# Fitting a minibinder to a DUF4376 domain-containing protein

How can two helices cover a surface that mixes aromatic rings, small aliphatic groups and acidic side chains? Burying nonpolar atoms is favorable, but crowding them or stranding a charge away from water is costly. This is the problem posed by the target, a DUF4376 domain-containing protein from the Rhizobium/Agrobacterium group.

Target sequence: MNVYYVQRRDGKIVSVSPLPQEGFDDIAVPIDDPELVTFFNPPGPDPATLKQQLRASIDIAAETERLKYITGGSGQAMPYQQKSDEAKRYLAAIEASEALELSSFPLLAAEVGITAPTIGEVANVIYAAFTQWQVIGGAIEAVRLGTKAAIEIAVTVAEAETAAAAASWPNA

Starting binder, 64 residues: NIQRLIKKLFTEALLLEKLQKKIEETGDGDEAERAALGFAMPSEAHEQTEREYRRAVEEARAAQ

This is the structural model for those sequences.
């Protein structure tokens, strides 16, 4: 909604509606009208400290979202990275019809009968999870950067809080 | 509740206008920043606020 209808008393705006209403001025006010902006954003404390706190909270929220896709601890756990490397190498070797030496895939072998019945199925499960993490990780980073940019643009407390609240995390 | 929603609608619309202007100012030179600005405030969030406002107005009228 980019235009607003106003009701005035003694020359000042006392009410605002996004739709035409009886008792309101017939001509809508554009969103950038200084009087309308002041009505919703009266002079008040500088939001700089709040914006810093909100940006920090967005960084924390992004890390929380990343942790949802990582099993066994932090998002930098070495066994997870090594498992995805084994899965990629295994699947590439199968596609190339190369001879396989199972001693080269100890993490995959350890999960046979746990993650899936065969080493090939284990590799497929691990590779699918890795692929999903790459896509989700990019989406989380986009939301983090975009939300912080919106907070930076904000000039009032209301704008800053609205910007932070609009963050839309993947799988939220 | 209606006044809270009108303020929210205005604030969202103003932020969306500022974000669009920032996207235009960024141009083609920073593709990652332009993409991230598109995630700053999804239009779906504003559309949801519009639906909440319309519902609140209808509920207020029905209560008369």
């Amino acid at each position: 909604m980019n235009v607003y209808y106003v009701q005035r008393r003694d020359g000042k705006i006392v009410s605002v509606s996004p739709l035409p209403q009886e008792g309101f001025d017939d001509i809508a006010v554009p969103i950038d009208d200084p009087e309308l902006v002041t009505f919703f954003n009266p002079p008040g404390p500088d939001p700089a400290t709040l914006k810093q706190q909100l940006r920090a909270s967005i960084d924390i929220a992004a890390e929380t979202e990343r942790l949802k896709y990582i099993t066994g601890g932090s998002g930098q756990a070495m066994p997870y990275q090594q498992k995805s490397d084994e899965a990629k190498r295994y699947l590439a070797a199968i596609e190339a019809s190369e001879a396989l030496e199972l001693s080269s895939f100890p993490l995959l072998a350890a999960e046979v009968g746990i993650t899936a019945p065969t080493i090939g199925e284990v590799a497929n499960v691990i590779y699918a999870a890795f692929t999903q993490w790459q896509v989700i990780g990019g989406a989380i980073e986009a939301v983090r950067l975009g939300t912080k940019a919106a907070i930076e643009i904000a000039v009032t407390v209301a704008e800053a809080e609205t910007a932070a609240a609009a963050a839309s995390w993947p799988n939220a | 509740n209606i006044q809270r929603l009108i303020k929210k609608l205005f604030t969202e619309a103003l932020l969306l206008e500022k974000l669009q202007k920032k996207i235009e100012e960024t141009g083609d030179g920073d593709e990652a920043e332009r993409a991230a600005l598109g995630f700053a405030m999804p239009s779906e969030a504003h559309e949801q606020t519009e639906r909440e406002y319309r519902r609140a107005v209808e509920e207020a009228r029905a209560a008369q």

All structures and outcomes here are computed predictions, not measurements. Each candidate is made from, and compared with, the best version so far, called the working design. Mutations are always in the binder, and target residues are marked as such.

## 1. T11→L

Q: T11, in helix 1, rests against target E159 and T162. Does T11→L weaken or strengthen the predicted grip?

A: It strengthens it greatly, and the mutation is carried forward. L11 meets target N41, A158 and T162, although binder L15 loses target E159 and binder L19 loses target I153. Leucine probably spans this gap better and buries more nonpolar surface than the short, polar threonine.

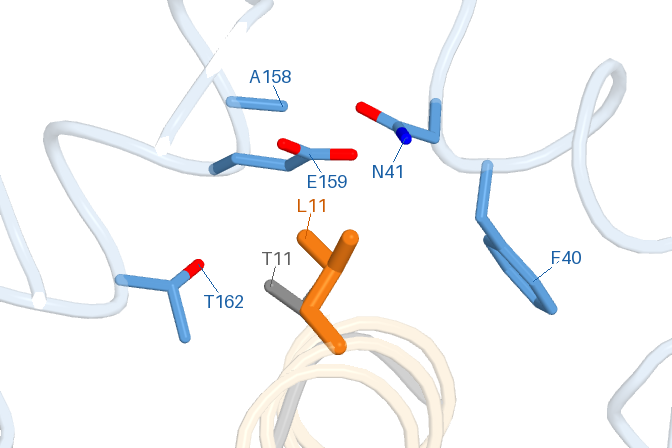
T11→L, with the old side chain gray, the new one orange, and target F40, N41, A158, E159 and T162 blue. These views use one predicted model apiece and draw its polar contacts as dashes; some don't hold up in repeat predictions, and the text doesn't count them.

## 2. L19→G

Q: Binder L19, in helix 1, contacts target A150. How does L19→G change modelled binding?

A: It erodes it severely, so leucine stays. G19 only grazes target I153, while binder A45 gains target A166 and binder P42 loses target S168. Glycine likely removes useful packing and loosens the helix.

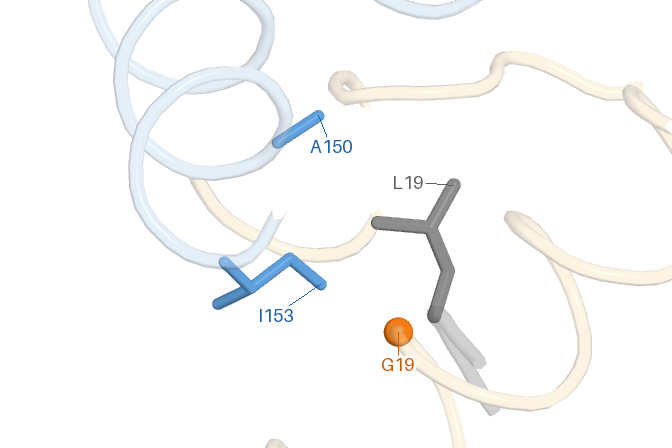
L19→G beside target A150 and I153.

## 3. M41→V and E44→R

Q: In helix 2, M41 touches target A166, while E44 has no lasting partner on the target. How does M41→V with E44→R compare with the working design in predicted affinity?

A: It outperforms it, and both mutations are kept. V41 contacts target G146, T147 and A166, while R44 merely brushes target S168. Binder L19, L37 and A45 gain contacts as binder A36, F39 and A40 lose some. Compact valine may suit this patch of small residues, but neither mutation can be credited alone.

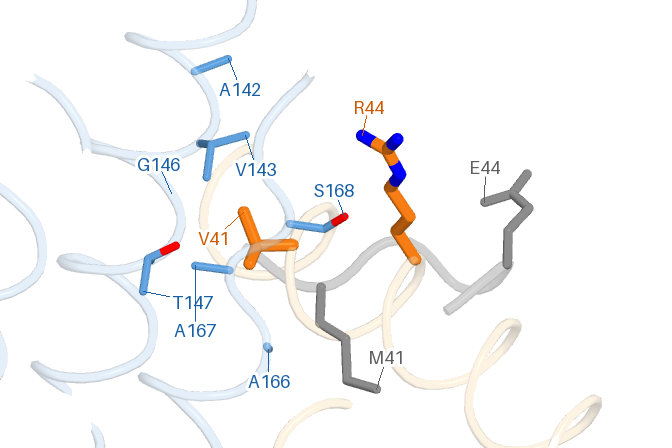
M41→V and E44→R with target G146, T147, A166 and S168.

## 4. K7→W

Q: K7, in helix 1, lies against target F40. Is K7→W a gain or a loss for predicted binding?

A: Seemingly a large loss, and lysine stays. The binder can no longer be placed reliably, so there are no new contacts to interpret. Tryptophan may be too bulky here, despite its aromatic neighbor.

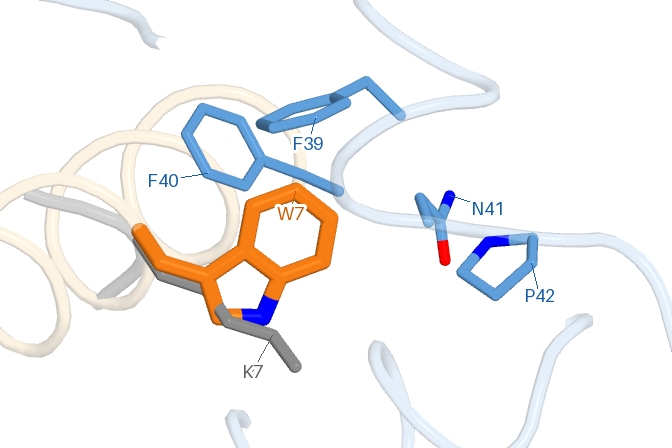
K7→W overlaid on the earlier pose, near target F39, F40, N41 and P42.

## 5. L11→F and L15→K

Q: In helix 1, L11 touches target N41, A158 and T162, and L15 touches target I153, T162 and A163. Do L11→F and L15→K together weaken or strengthen the modelled grip?

A: They weaken it sharply and are dropped. No dependable arrangement emerges. A crowded ring, a partly buried charge, or both could be responsible.

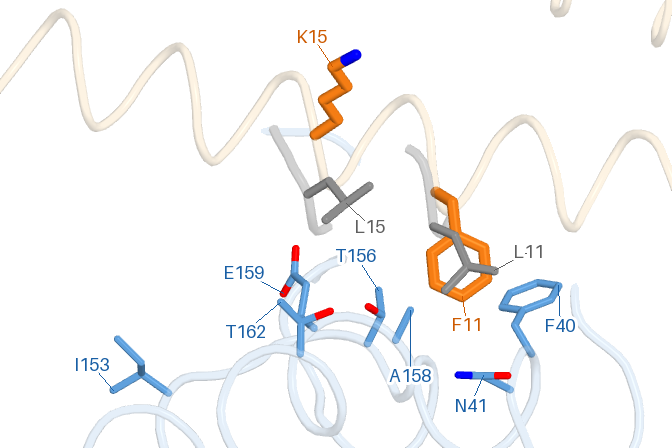
L11→F and L15→K with target N41, I153, A158, E159 and T162.

## 6. F10→V

Q: F10, in helix 1, sits among target Y4, I31, L36, V37 and F40. How does F10→V change computed binding?

A: It boosts it, and V10 joins the working design. Valine retains target L36, V37 and F40. Binder I6 trades target P18 for Y4, binder I2 picks up that proline, and binder Q3 hydrogen-bonds to the backbone of target V16. Binder E17 also moves clear of the like-charged target D32. The smaller side chain may let the whole helix settle more comfortably.

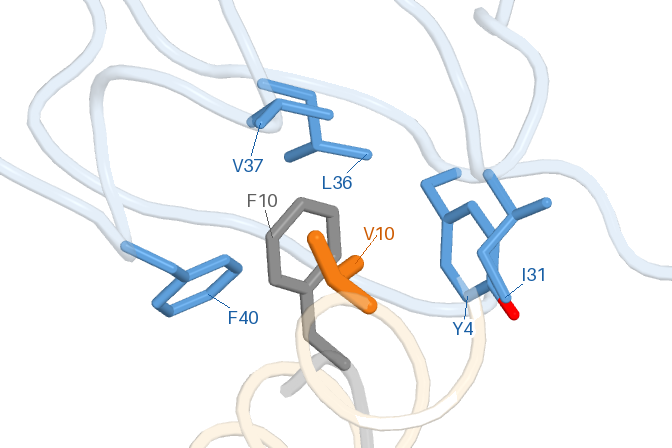
F10→V among target Y4, I31, L36, V37 and F40.

## 7. A45→T and R54→P

Q: In helix 2, A45 meets target A166, and R54 makes no consistent target contact. How does A45→T with R54→P compare with the working design in expected affinity?

A: It falls far short and is set aside. Its placement becomes uncertain. Proline lacks the backbone NH needed for helical hydrogen bonding, making it a likely cause, though threonine could also contribute.

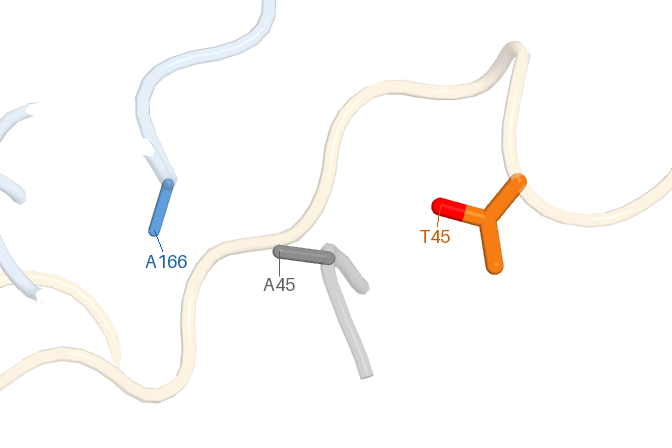
A45→T overlaid on the earlier pose, beside target A166.

## 8. K7→M

Q: Binder K7 still leans on target F40. Is K7→M a gain or a loss for modelled binding?

A: Seemingly a heavy loss, so K7 remains. The complex has no trustworthy geometry. Methionine is flexible and close to lysine in size, which suggests that the charged tip matters and bulk is not the whole story.

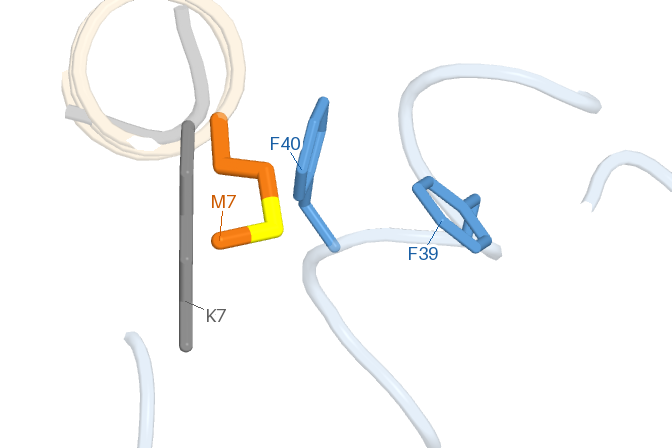
K7→M overlaid on the earlier pose, near target F39 and F40.

## 9. K7→I

Q: K7→I puts a branched hydrocarbon in place of the lysine against target F40. Does it weaken or strengthen the predicted grip?

A: It weakens it greatly and is discarded, with the docking again unresolved. Tryptophan, methionine and isoleucine all remove a positive charge, a plausible common cause. Lysine shows no salt bridge to the target, however, so the contacts leave this unexplained.

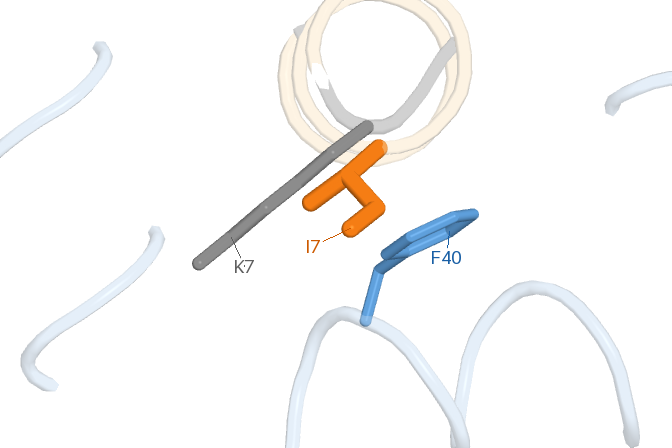
K7→I overlaid on the earlier pose, beside target F40.

## 10. L11→F and A13→Y

Q: In helix 1, L11 contacts target N41, A158 and T162, while A13 contacts target I31. How do L11→F and A13→Y change predicted binding?

A: They erode it severely, and neither is kept. The model finds no convincing fit, perhaps because the rings need too much room. Both candidates containing F11 fare badly, but neither isolates it.

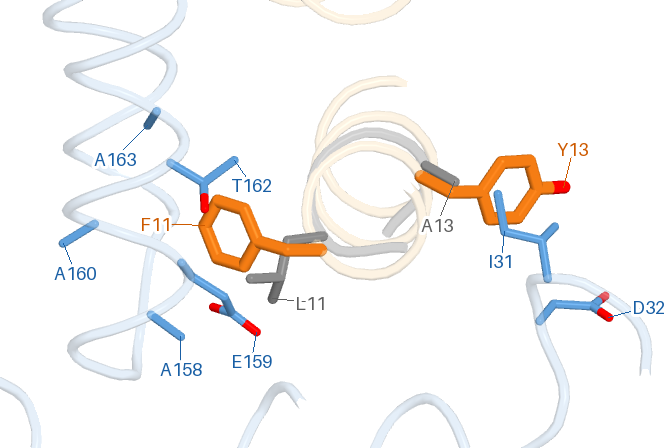
L11→F and A13→Y overlaid on the earlier pose, with target I31, D32, A158 and T162.

## 11. L37→F

Q: L37, in helix 2, rests on target A142 and L145. How does L37→F compare with the working design in computed affinity?

A: It matches it closely, and L37 stays. F37 only skims target G146. Losing the leucine contacts costs little, suggesting that this position is peripheral.

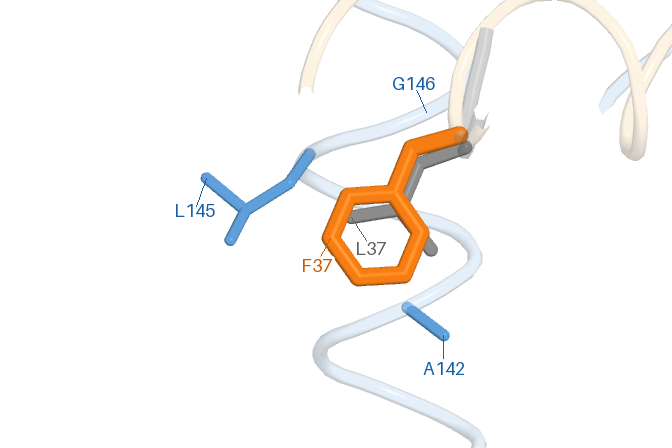
L37→F near target A142, L145 and G146.

## 12. G38→N

Q: G38, in helix 2, makes faint contact with target G146, A149 and A150. Is G38→N a gain or a loss for expected binding?

A: Seemingly a large loss, so glycine remains. The binder shifts, and N38 finds no stable partner. Binder Q3 loses its hydrogen bond to target V16, while binder L37 and V41 lose target A142 and T147, respectively. Having no side chain here probably lets the helix approach closely.

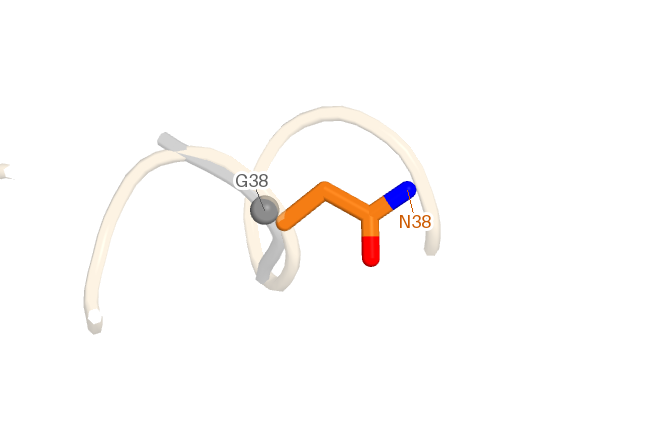
G38→N with the old binder overlaid on the new pose and no target residue near enough to draw.

## 13. K18→M

Q: K18, in helix 1, lies along target I153 and forms a salt bridge with target E159. Does K18→M weaken or strengthen the modelled grip?

A: It weakens it sharply and is not adopted. No reliable complex is predicted. Methionine can mimic lysine's hydrocarbon stem but not its charge, so losing the salt bridge is the likely cost.

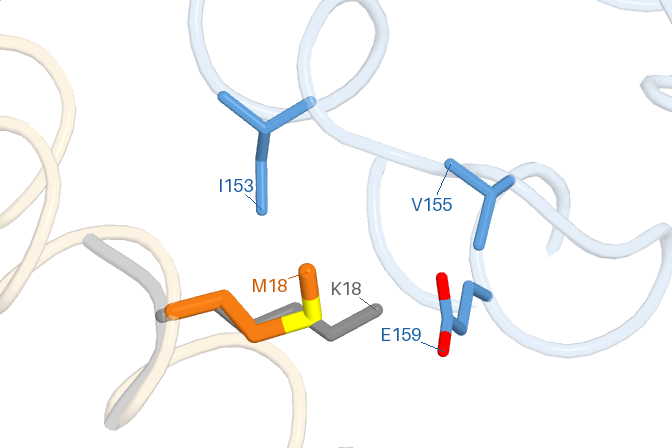
K18→M overlaid on the earlier pose, with target I153, V155 and E159.

## 14. L9→K and E50→R

Q: L9, in helix 1, brushes target Y4 and I31, and E50, in helix 2, grazes target N2. How do L9→K and E50→R change computed binding?

A: They erode it greatly and are dropped. The binder's position is left in doubt, which such light contacts do not explain. The added positive charge may disturb the binder's own fold, but the two effects cannot be separated.

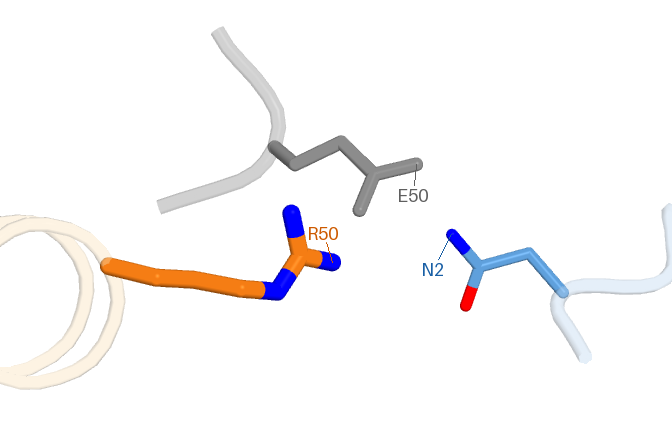
E50→R overlaid on the earlier pose, near target N2.

## 15. L15→F

Q: Binder L15 now sits against target T162 and A163. How does L15→F compare with the working design in predicted affinity?

A: It falls short, and leucine stays. F15 reaches target A150, A154, E159 and A163, but binder L11 loses target T162, and contacts shift at binder I6, V10 and L14. The ring seems to win its new partners by unsettling the rest of helix 1.

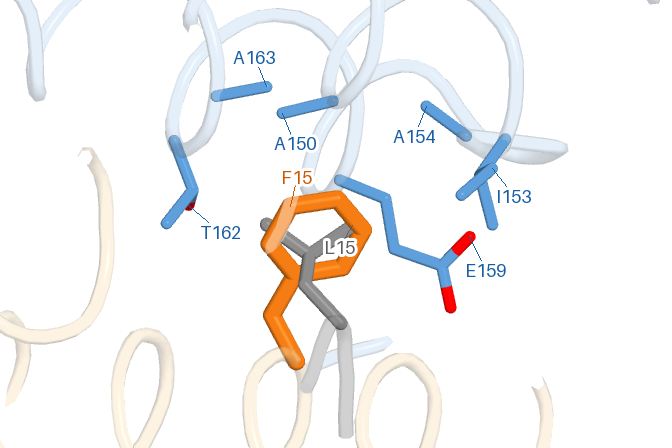
L15→F among target A150, A154, E159, T162 and A163.

## 16. K18→H

Q: K18→H replaces the lysine that touches target I153 and pairs with target E159. Is it a gain or a loss for modelled binding?

A: Seemingly a severe loss, leaving the working design unchanged. No clear binding mode emerges. Histidine is shorter and mostly uncharged at neutral pH, so it probably cannot sustain the salt bridge.

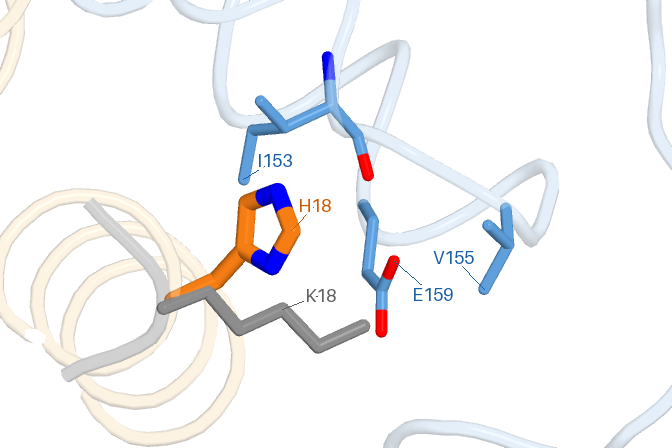
K18→H overlaid on the earlier pose, with target I153, V155 and E159.

## 17. K18→R

Q: K18→R exchanges the same lysine, beside target I153 and E159, for arginine. Does it weaken or strengthen the predicted grip?

A: Neither: the predicted grip is essentially unchanged, and K18 stays. R18 preserves both the packing and the salt bridge, adding a hydrogen bond to the backbone of target I153 without evident benefit. Taken with methionine and histidine, this points to a need for a long, positive side chain.

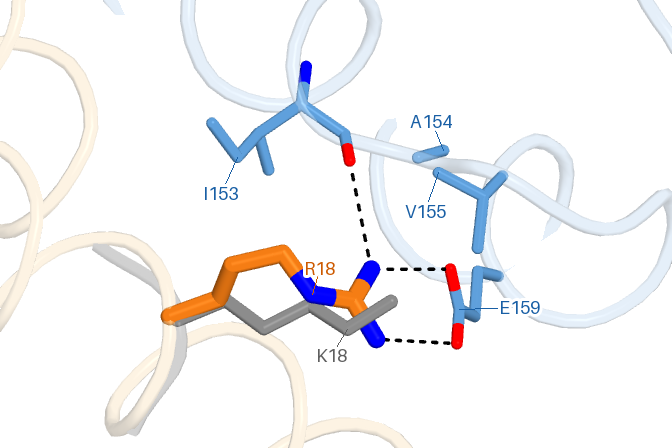
K18→R with target I153, A154, V155 and E159.

## 18. L15→K

Q: Binder L15 contacts target T162 and A163. How does L15→K alone change computed binding?

A: It erodes it heavily and is rejected. The binder cannot be positioned with any certainty, probably because a charge is costly in this snug, largely nonpolar spot. This mutation could by itself account for candidate 5.

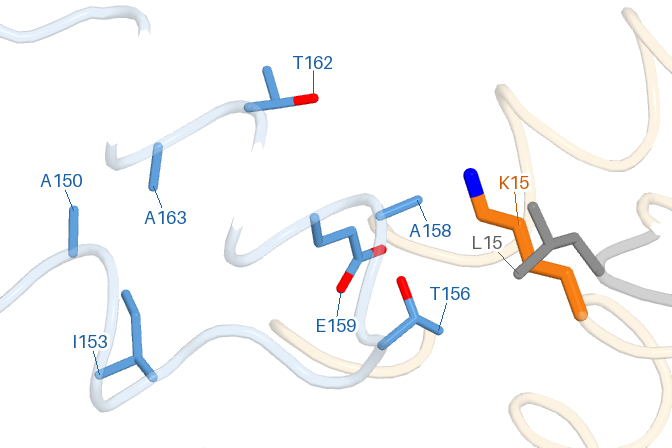
L15→K near target A150, I153, E159, T162 and A163.

## What this target wants from a binder

The best design overall is candidate 6, which carries F10→V, T11→L, M41→V and E44→R. It is predicted to bind far better than the start, with a confidently modelled interface.

Final sequence: NIQRLIKKLVLEALLLEKLQKKIEETGDGDEAERAALGFAVPSRAHEQTEREYRRAVEEARAAQ

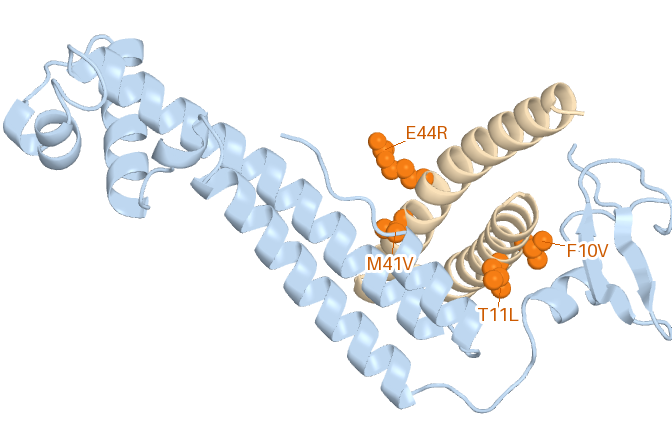
The final complex, with the target pale blue, the binder pale orange, and side chains that differ from the start as orange spheres.

The predictions favor moderately sized aliphatic side chains along helix 1: valine at 10 against target L36, V37 and F40, leucine at 11 against target N41, A158 and T162, and leucine at 15 and 19 along the target helix surfaces bearing A163, A150 and I153. They also favor lysine at 7 beside target F40, for reasons that remain unclear, and lysine or arginine at 18 to pair with target E159.

On helix 2, they favor glycine at 38, facing small target residues. Valine at 41 fits against target G146, T147 and A166, though its benefit is seen only together with R44. Position 37 accepts leucine or phenylalanine.

They disfavor the uncharged replacements tried at 7 and 18, lysine or phenylalanine at 15, glycine at 19 and asparagine at 38. Rings at 11 and 13, threonine at 45 with proline at 54, and positive charges at 9 and 50 also look risky, on the evidence of paired mutations only. At both 10 and 15, the smaller aliphatic residue is preferred to a phenylalanine that touches more of the target, suggesting that the fit of the whole helix matters more than the reach of one side chain.